# Designing a minibinder for the copper-sensing transcriptional repressor CsoR

Target, bacterial CsoR: MLRPMMLSIYSFNMENMIPEHKKATMIALKKAASLLEKVTKMTEDEQYCVDIIQQVRAVQGLLSSAQSTLLKNHFSCCFKSALSTNNKKREEEMIGELMRIFNLSNKK

Starting binder: MTDKEAVERTAALREELAASTTLSAGLKPHFDFVDVAEQYNIENPDSLDAEVLISYGEFMEDFQGFIADLAANL

All structures and binding effects described here are computed predictions, not measurements.

## The central helix contacts

What follows from changing the binder's H to F at position 30 and M to F at position 60? H30, in helix 2, touches target S68, while M60, in helix 3, touches target S64 and F102.

Prediction: The modelled interface improves, and this design becomes the current lead. F30 adds target L71 and K72, and F60 adds Q67, S68 and L71. The rings probably bury more surface, though their separate contributions are unknown.

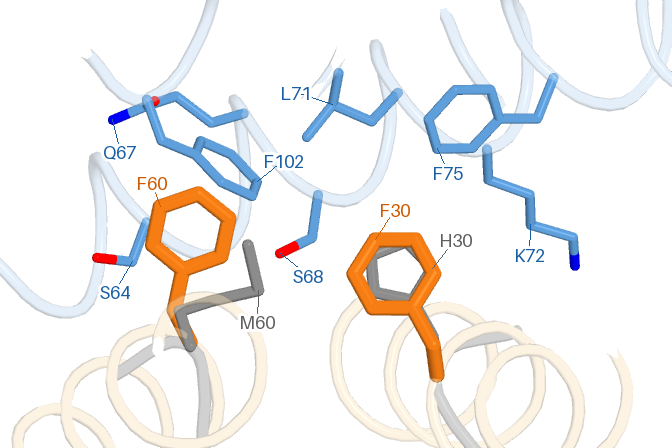
H to F at position 30 and M to F at position 60 near target S68, L71 and F102, with old side chains gray, new ones orange and target residues blue. Each close-up shows one of several predicted models, with close polar atoms joined by dashes; the discussion ignores those that don't recur across predictions.

How does the binder take F to Y at position 31, N to L at 44, L to Y at 53 and E to Y at 58? In order, the old residues pack against target K72, hydrogen-bond through the backbone to K31, contact A58 and L62, and form a salt bridge with R57.

Prediction: The design is far inferior by the score, and no reliable binding pose emerges. Crowding by tyrosine or loss of the salt bridge could be responsible.

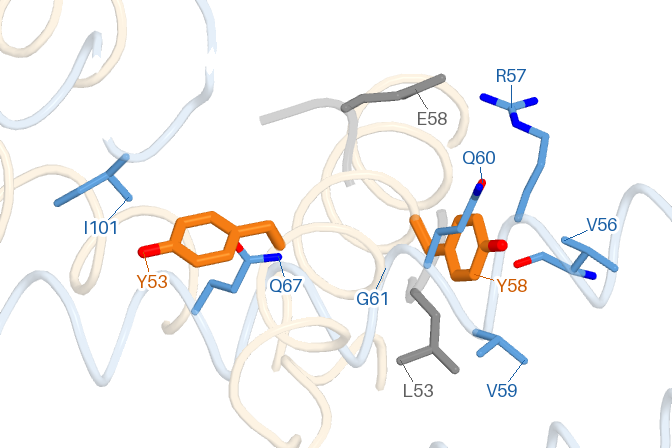
L to Y at position 53 and E to Y at position 58, overlaid on the earlier pose near target R57, Q60 and G61.

What about L to F at position 23 and G to L at 57? Binder L23 rests on target E91 and M94, and G57 grazes target G61 and S64.

Prediction: Expected affinity is about the same, so neither substitution is kept. F23 adds target F79, I95 and L98, and L57 meets R57 and Q60. Lost packing elsewhere, including binder F60 against target L71, may offset this.

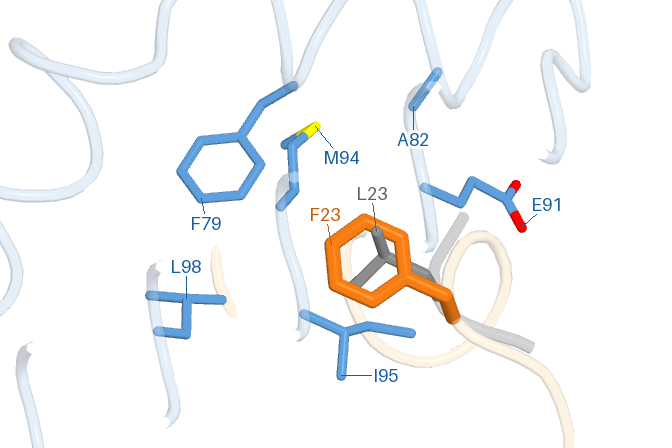
L to F at position 23 among target F79, M94, I95 and L98.

Where do F to Y at position 31, F to I at 33, A to M at 37 and I to L at 67 take the binder? The old residues respectively touch target K72, touch S68, skim S65, and pack against L98, M99 and F102.

Prediction: The modelled interface deteriorates sharply. Y31 still meets target K72 and M37 still skims S65, but I33 has no steady partner and L67 loses M99. Both designs containing Y31 fare badly, which makes its hydroxyl a suspect without isolating it.

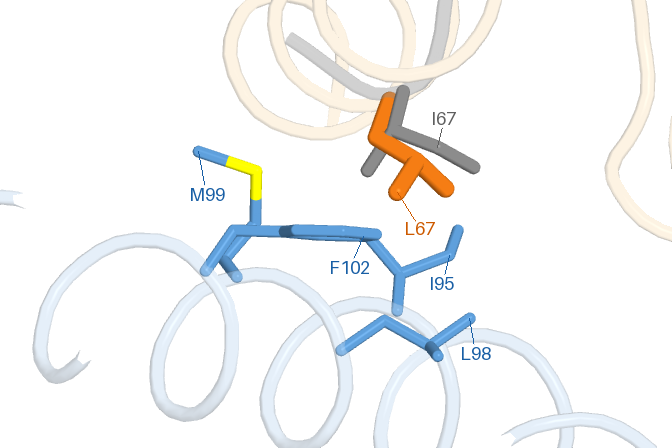
I to L at position 67 beside target L98, M99 and F102.

## The flanks of the interface

What is the effect of E to S at position 38, L to K at 53, Y to Q at 56 and L to R at 74? Binder E38 hydrogen-bonds to target H21 and T69, L53 contacts target A58 and L62, Y56 brushes the target around G61, and L74 covers target E92 and I95.

Prediction: This design is predicted to bind worse. S38 loses the hydrogen bonds, Q56 remains marginal and R74 makes no steady contact. K53 puts a positive charge near target K31, and repulsion may explain why binder N41, S47 and L48 lose contact with that lysine.

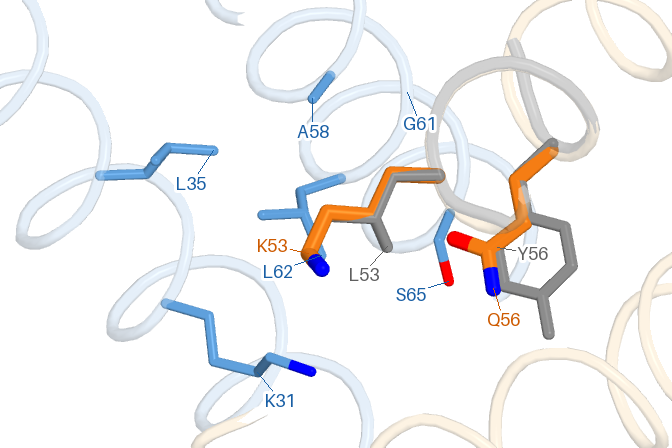
L to K at position 53 and Y to Q at position 56 near target K31, A58 and L62.

Does anything shift with L to F at position 27 and S to R at 47? Binder L27 touches target F79, and S47, in a loop, makes a backbone hydrogen bond to target K31.

Prediction: The score is essentially level, and the lead stands. F27 adds target F75 and L98, while binder F30 loses target K72. R47 keeps the hydrogen bond, plausibly because it depends on the backbone.

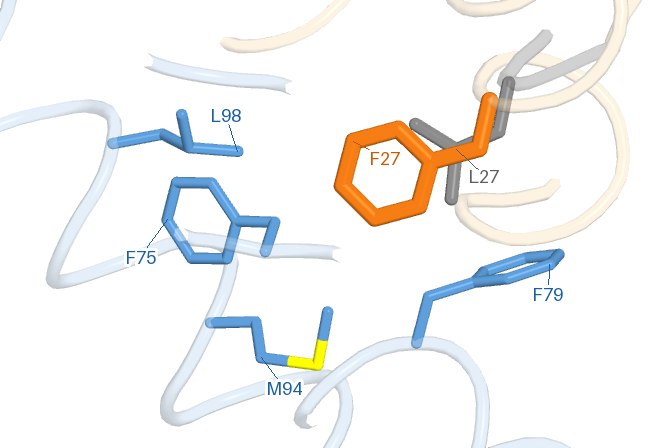
L to F at position 27 near target F75, F79 and L98.

How does the binder fare with F to A at position 30 and A to Y at 71? F30 lies against target S68, L71 and K72, and A71 against target M99.

Prediction: The pair is expected to reduce affinity. A30 has no steady contact, while Y71 adds target I95. Removing the central ring is the likelier cause, though the bulkier tyrosine could contribute.

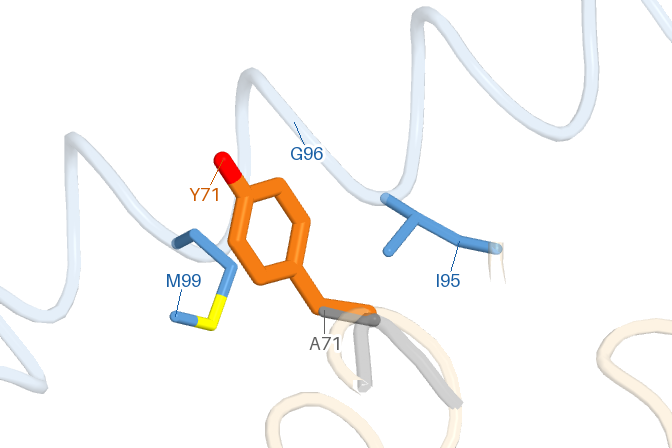
A to Y at position 71 beside target I95 and M99.

What comes of I to K at position 42 and L to V at 70? Binder I42 only grazes target A24 and I27, and L70 packs against target I95.

Prediction: The modelled interface is about as good, and the lead is retained. K42 remains peripheral and V70 still reaches target I95, suggesting that a smaller aliphatic side chain suffices there.

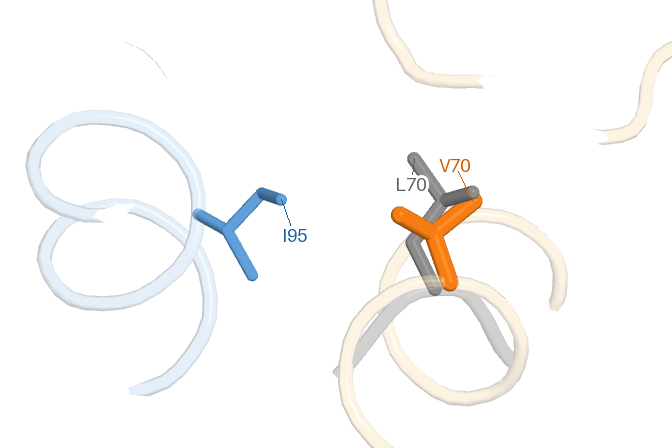
L to V at position 70 next to target I95.

And E to R at position 38 with F to Y at 60? Binder E38 hydrogen-bonds to target H21 and T69 and touches A24. Binder F60 spans target S64, Q67, S68, L71 and F102.

Prediction: Expected affinity hardly moves, and neither is kept. R38 gives up its hydrogen bonds but packs against target E20 and A24. Y60 loses target S68 and gains a hydrogen bond to Q67, so gains and losses may cancel.

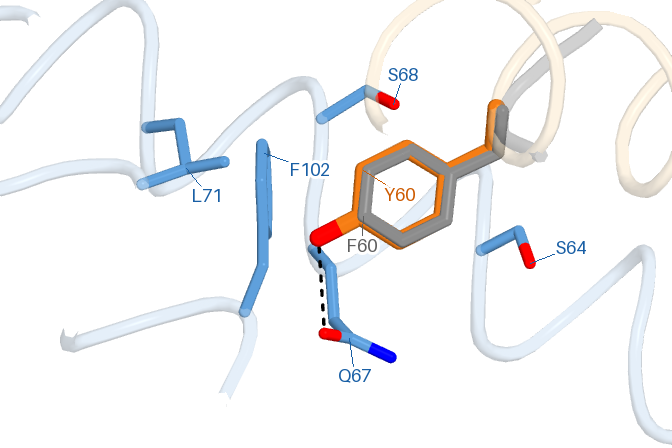
F to Y at position 60 among target S64, Q67, L71 and F102.

## Helix 3 and its neighbours

What happens when L to F at position 23 and G to L at 57 are joined by I to H at 42 and L to N at 53? Binder L23 touches target E91 and M94, and L53 touches target A58 and L62. Binder G57 and I42 make only glancing contacts.

Prediction: The design is superior by the score and becomes the current lead, carrying all four forward. F23 adds target I95 and L98, L57 meets R57 and Q60, N53 keeps its partners and H42 stays peripheral. Binder Y56 now packs against target G61, L62 and S65. Since F23 and L57 were neutral as a pair, the gain appears to need H42, N53 or both, perhaps through a better seating of helix 3.

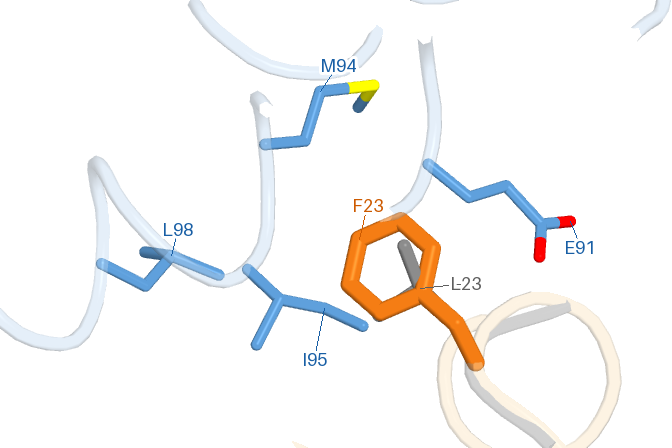
L to F at position 23 against target E91, M94, I95 and L98.

How does this lead respond to D to E at position 35, N to L at 53, L to F at 57 and L to F at 70? The old residues respectively form a salt bridge with target K72, contact A58 and L62, contact R57 and Q60, and touch I95.

Prediction: The modelled interface deteriorates. E35, L53 and F57 keep their partners, but F70 only skims target I95. Binder N41 also loses target K31, and Y56 loses target L62. The larger side chains may shift the helices.

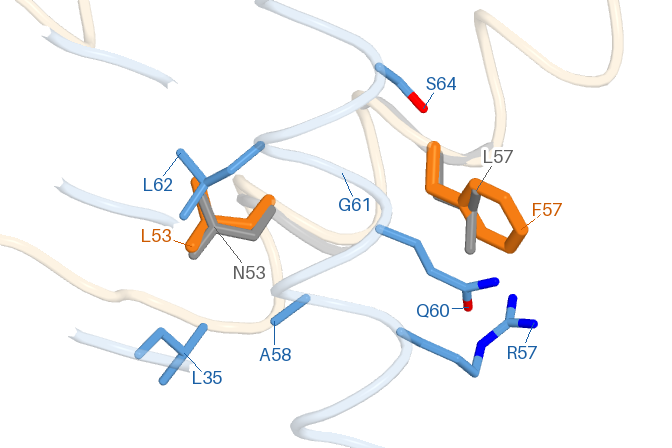
N to L at position 53 and L to F at position 57 near target R57, A58, Q60 and L62.

What results from P to G at position 45, Y to E at 56, I to M at 67 and A to V at 71? In order, the old residues graze target K31, cover G61, L62 and S65, pack against L98, M99 and F102, and touch M99.

Prediction: Binding is predicted to be worse. E56 hydrogen-bonds to target S65 but loses L62, and M67 trades target M99 for I95. G45 and V71 keep their contacts. Lost ring packing or a looser glycine loop may be the cost.

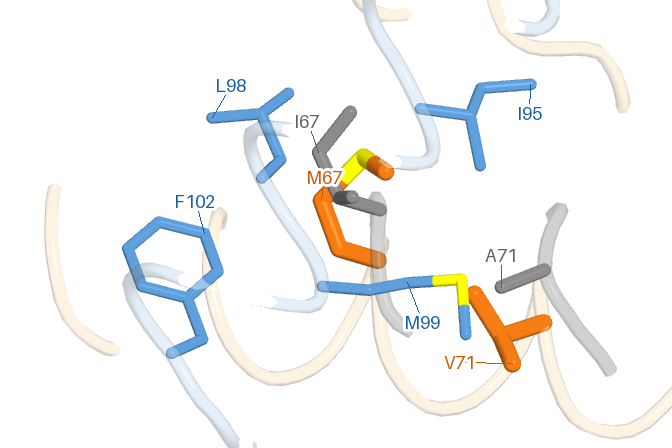
I to M at position 67 and A to V at position 71 near target I95, L98, M99 and F102.

Do Q to E at position 39 and A to V at 50 matter? Binder Q39 has no steady partner, and A50 brushes target Q55 and A58.

Prediction: The score is much the same, leaving the lead in place. E39 also has no steady partner, and V50 reaches target Q54, an edge contact that seems to add little.

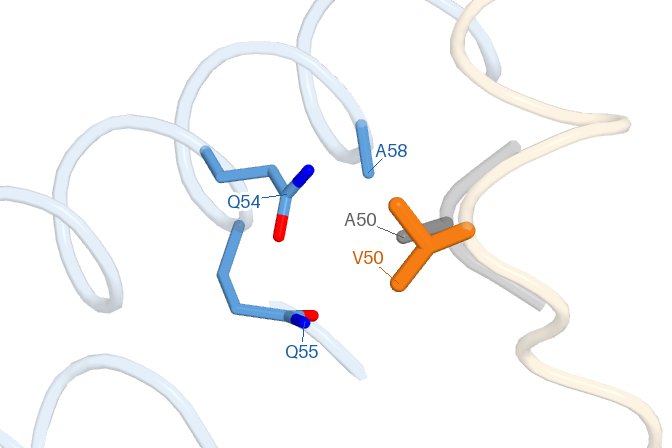
A to V at position 50 near target Q54, Q55 and A58.

What of L to T at position 27, L to S at 57, F to W at 60 and A to V at 71? Binder L27 now lacks steady contact. The others respectively touch target R57 and Q60; S64, Q67, L71 and F102; and M99.

Prediction: These substitutions are expected to reduce affinity. T27 reaches target F79, V71 keeps M99, and W60 adds S68 and a hydrogen bond to Q67, but S57 makes only faint contact. Binder I67, L70 and L74 each lose a partner, so the larger W60 or V71 may displace the end of helix 3.

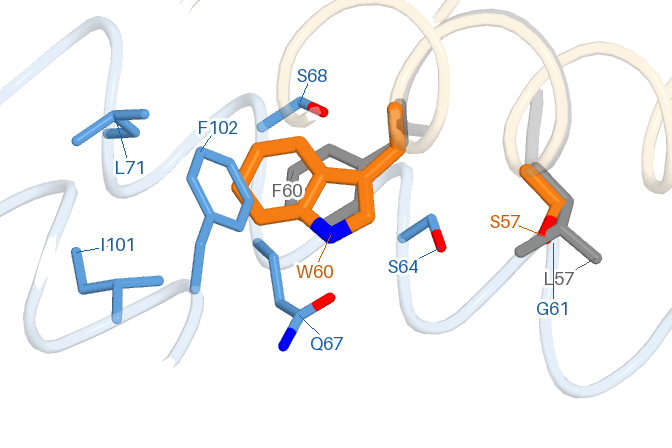
F to W at position 60 and L to S at position 57 near target G61, S64, Q67 and F102.

## Along helix 2

What follows from F to E at position 23, F to I at 31, N to L at 41 and S to Q at 47? Binder F23 sits on target E91, M94, I95 and L98, and F31 on target K72. Binder N41 hydrogen-bonds to target K31 and S65, and the S47 backbone to K31.

Prediction: The design is predicted to bind far worse, with no dependable pose. E23 would put a negative charge in a largely hydrophobic patch beside target E91, and L41 cannot make side-chain hydrogen bonds. Either could matter, as could losing the ring at 31.

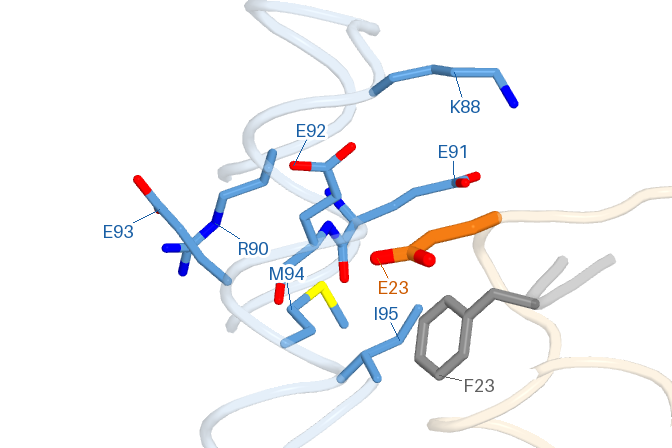
F to E at position 23, overlaid on the earlier pose near target E91, M94 and I95.

How about F to M at position 23, L to A at 27, E to D at 38 and N to L at 53? Binder F23 covers the patch around target M94, and L27 has no steady partner. E38 touches target A24 and hydrogen-bonds to T69, while N53 meets target A58 and L62.

Prediction: It is far inferior by the score, and no convincing pose is found. The contacts do not explain so large a drop, since earlier leads had leucine at both 23 and 53. Shrinking 23 and 27 together might undermine helix 2.

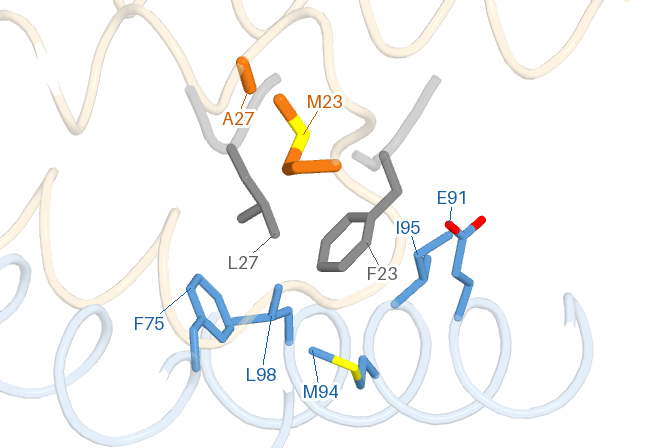
F to M at position 23 and L to A at position 27, overlaid on the earlier pose near target F75, M94 and L98.

What do F to I at position 30 and L to V at 57 do? Binder F30 contacts target S68, L71 and K72, and L57 contacts target R57 and Q60.

Prediction: The modelled interface deteriorates. V57 keeps its partners and adds target G61, but I30, like alanine before it, has no steady contact. This suggests that the position needs a ring's reach.

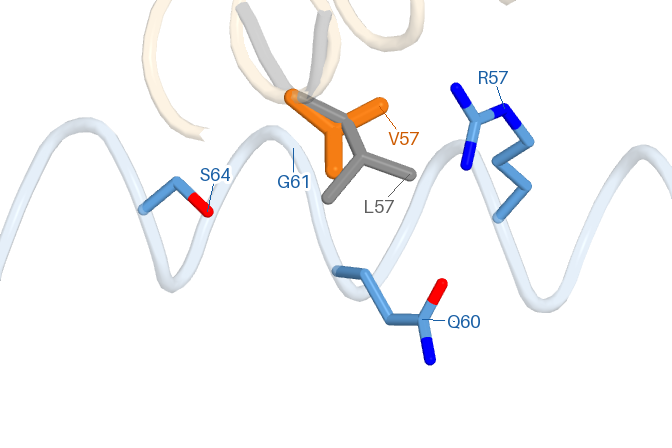
L to V at position 57 near target R57, Q60 and G61.

## What CsoR wants from a binder

The best design overall carries F23, F30, H42, N53, L57 and F60. It has a confidently modelled interface and is predicted to bind far better than the starting binder.

Final binder: MTDKEAVERTAALREELAASTTFSAGLKPFFDFVDVAEQYNHENPDSLDAEVNISYLEFFEDFQGFIADLAANL

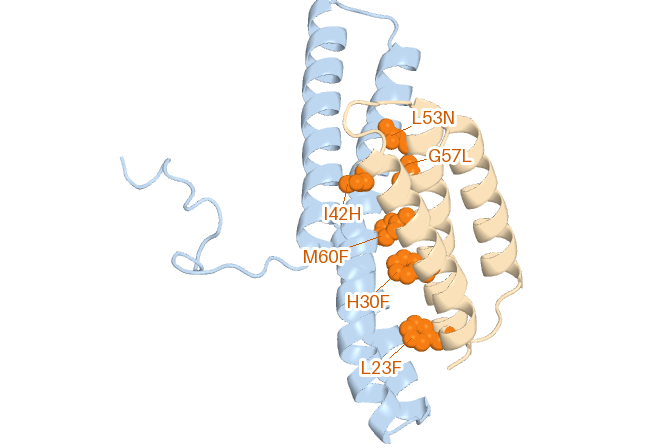
The whole final complex, with the target pale blue, the binder pale orange and side chains that differ from the start as orange spheres.

The predictions favor a central pair of aromatic rings: binder F30 against target S68, L71 and K72, and binder F60 against target Q67, L71 and F102, where tyrosine also appears acceptable. They favor hydrophobic cover of the target's M94, I95, L98 and M99 by binder F23, I67, L70 and A71, with valine tolerated at 70. Along helix 3, the preferred combination is N53, Y56 and L57, facing the target from R57 to S65.

The best model also keeps binder F31 and D35 on target K72, E38 on target T69, and N41 and the loop backbone on target K31. Binder positions 39, 42, 47 and 50 seem more forgiving.

The predictions disfavor designs that replace F31, put alanine or isoleucine at 30, or place like charges near target K31 or E91, although each of these came with other substitutions. Extra bulk is expected to help only where it leaves the neighbouring contacts seated.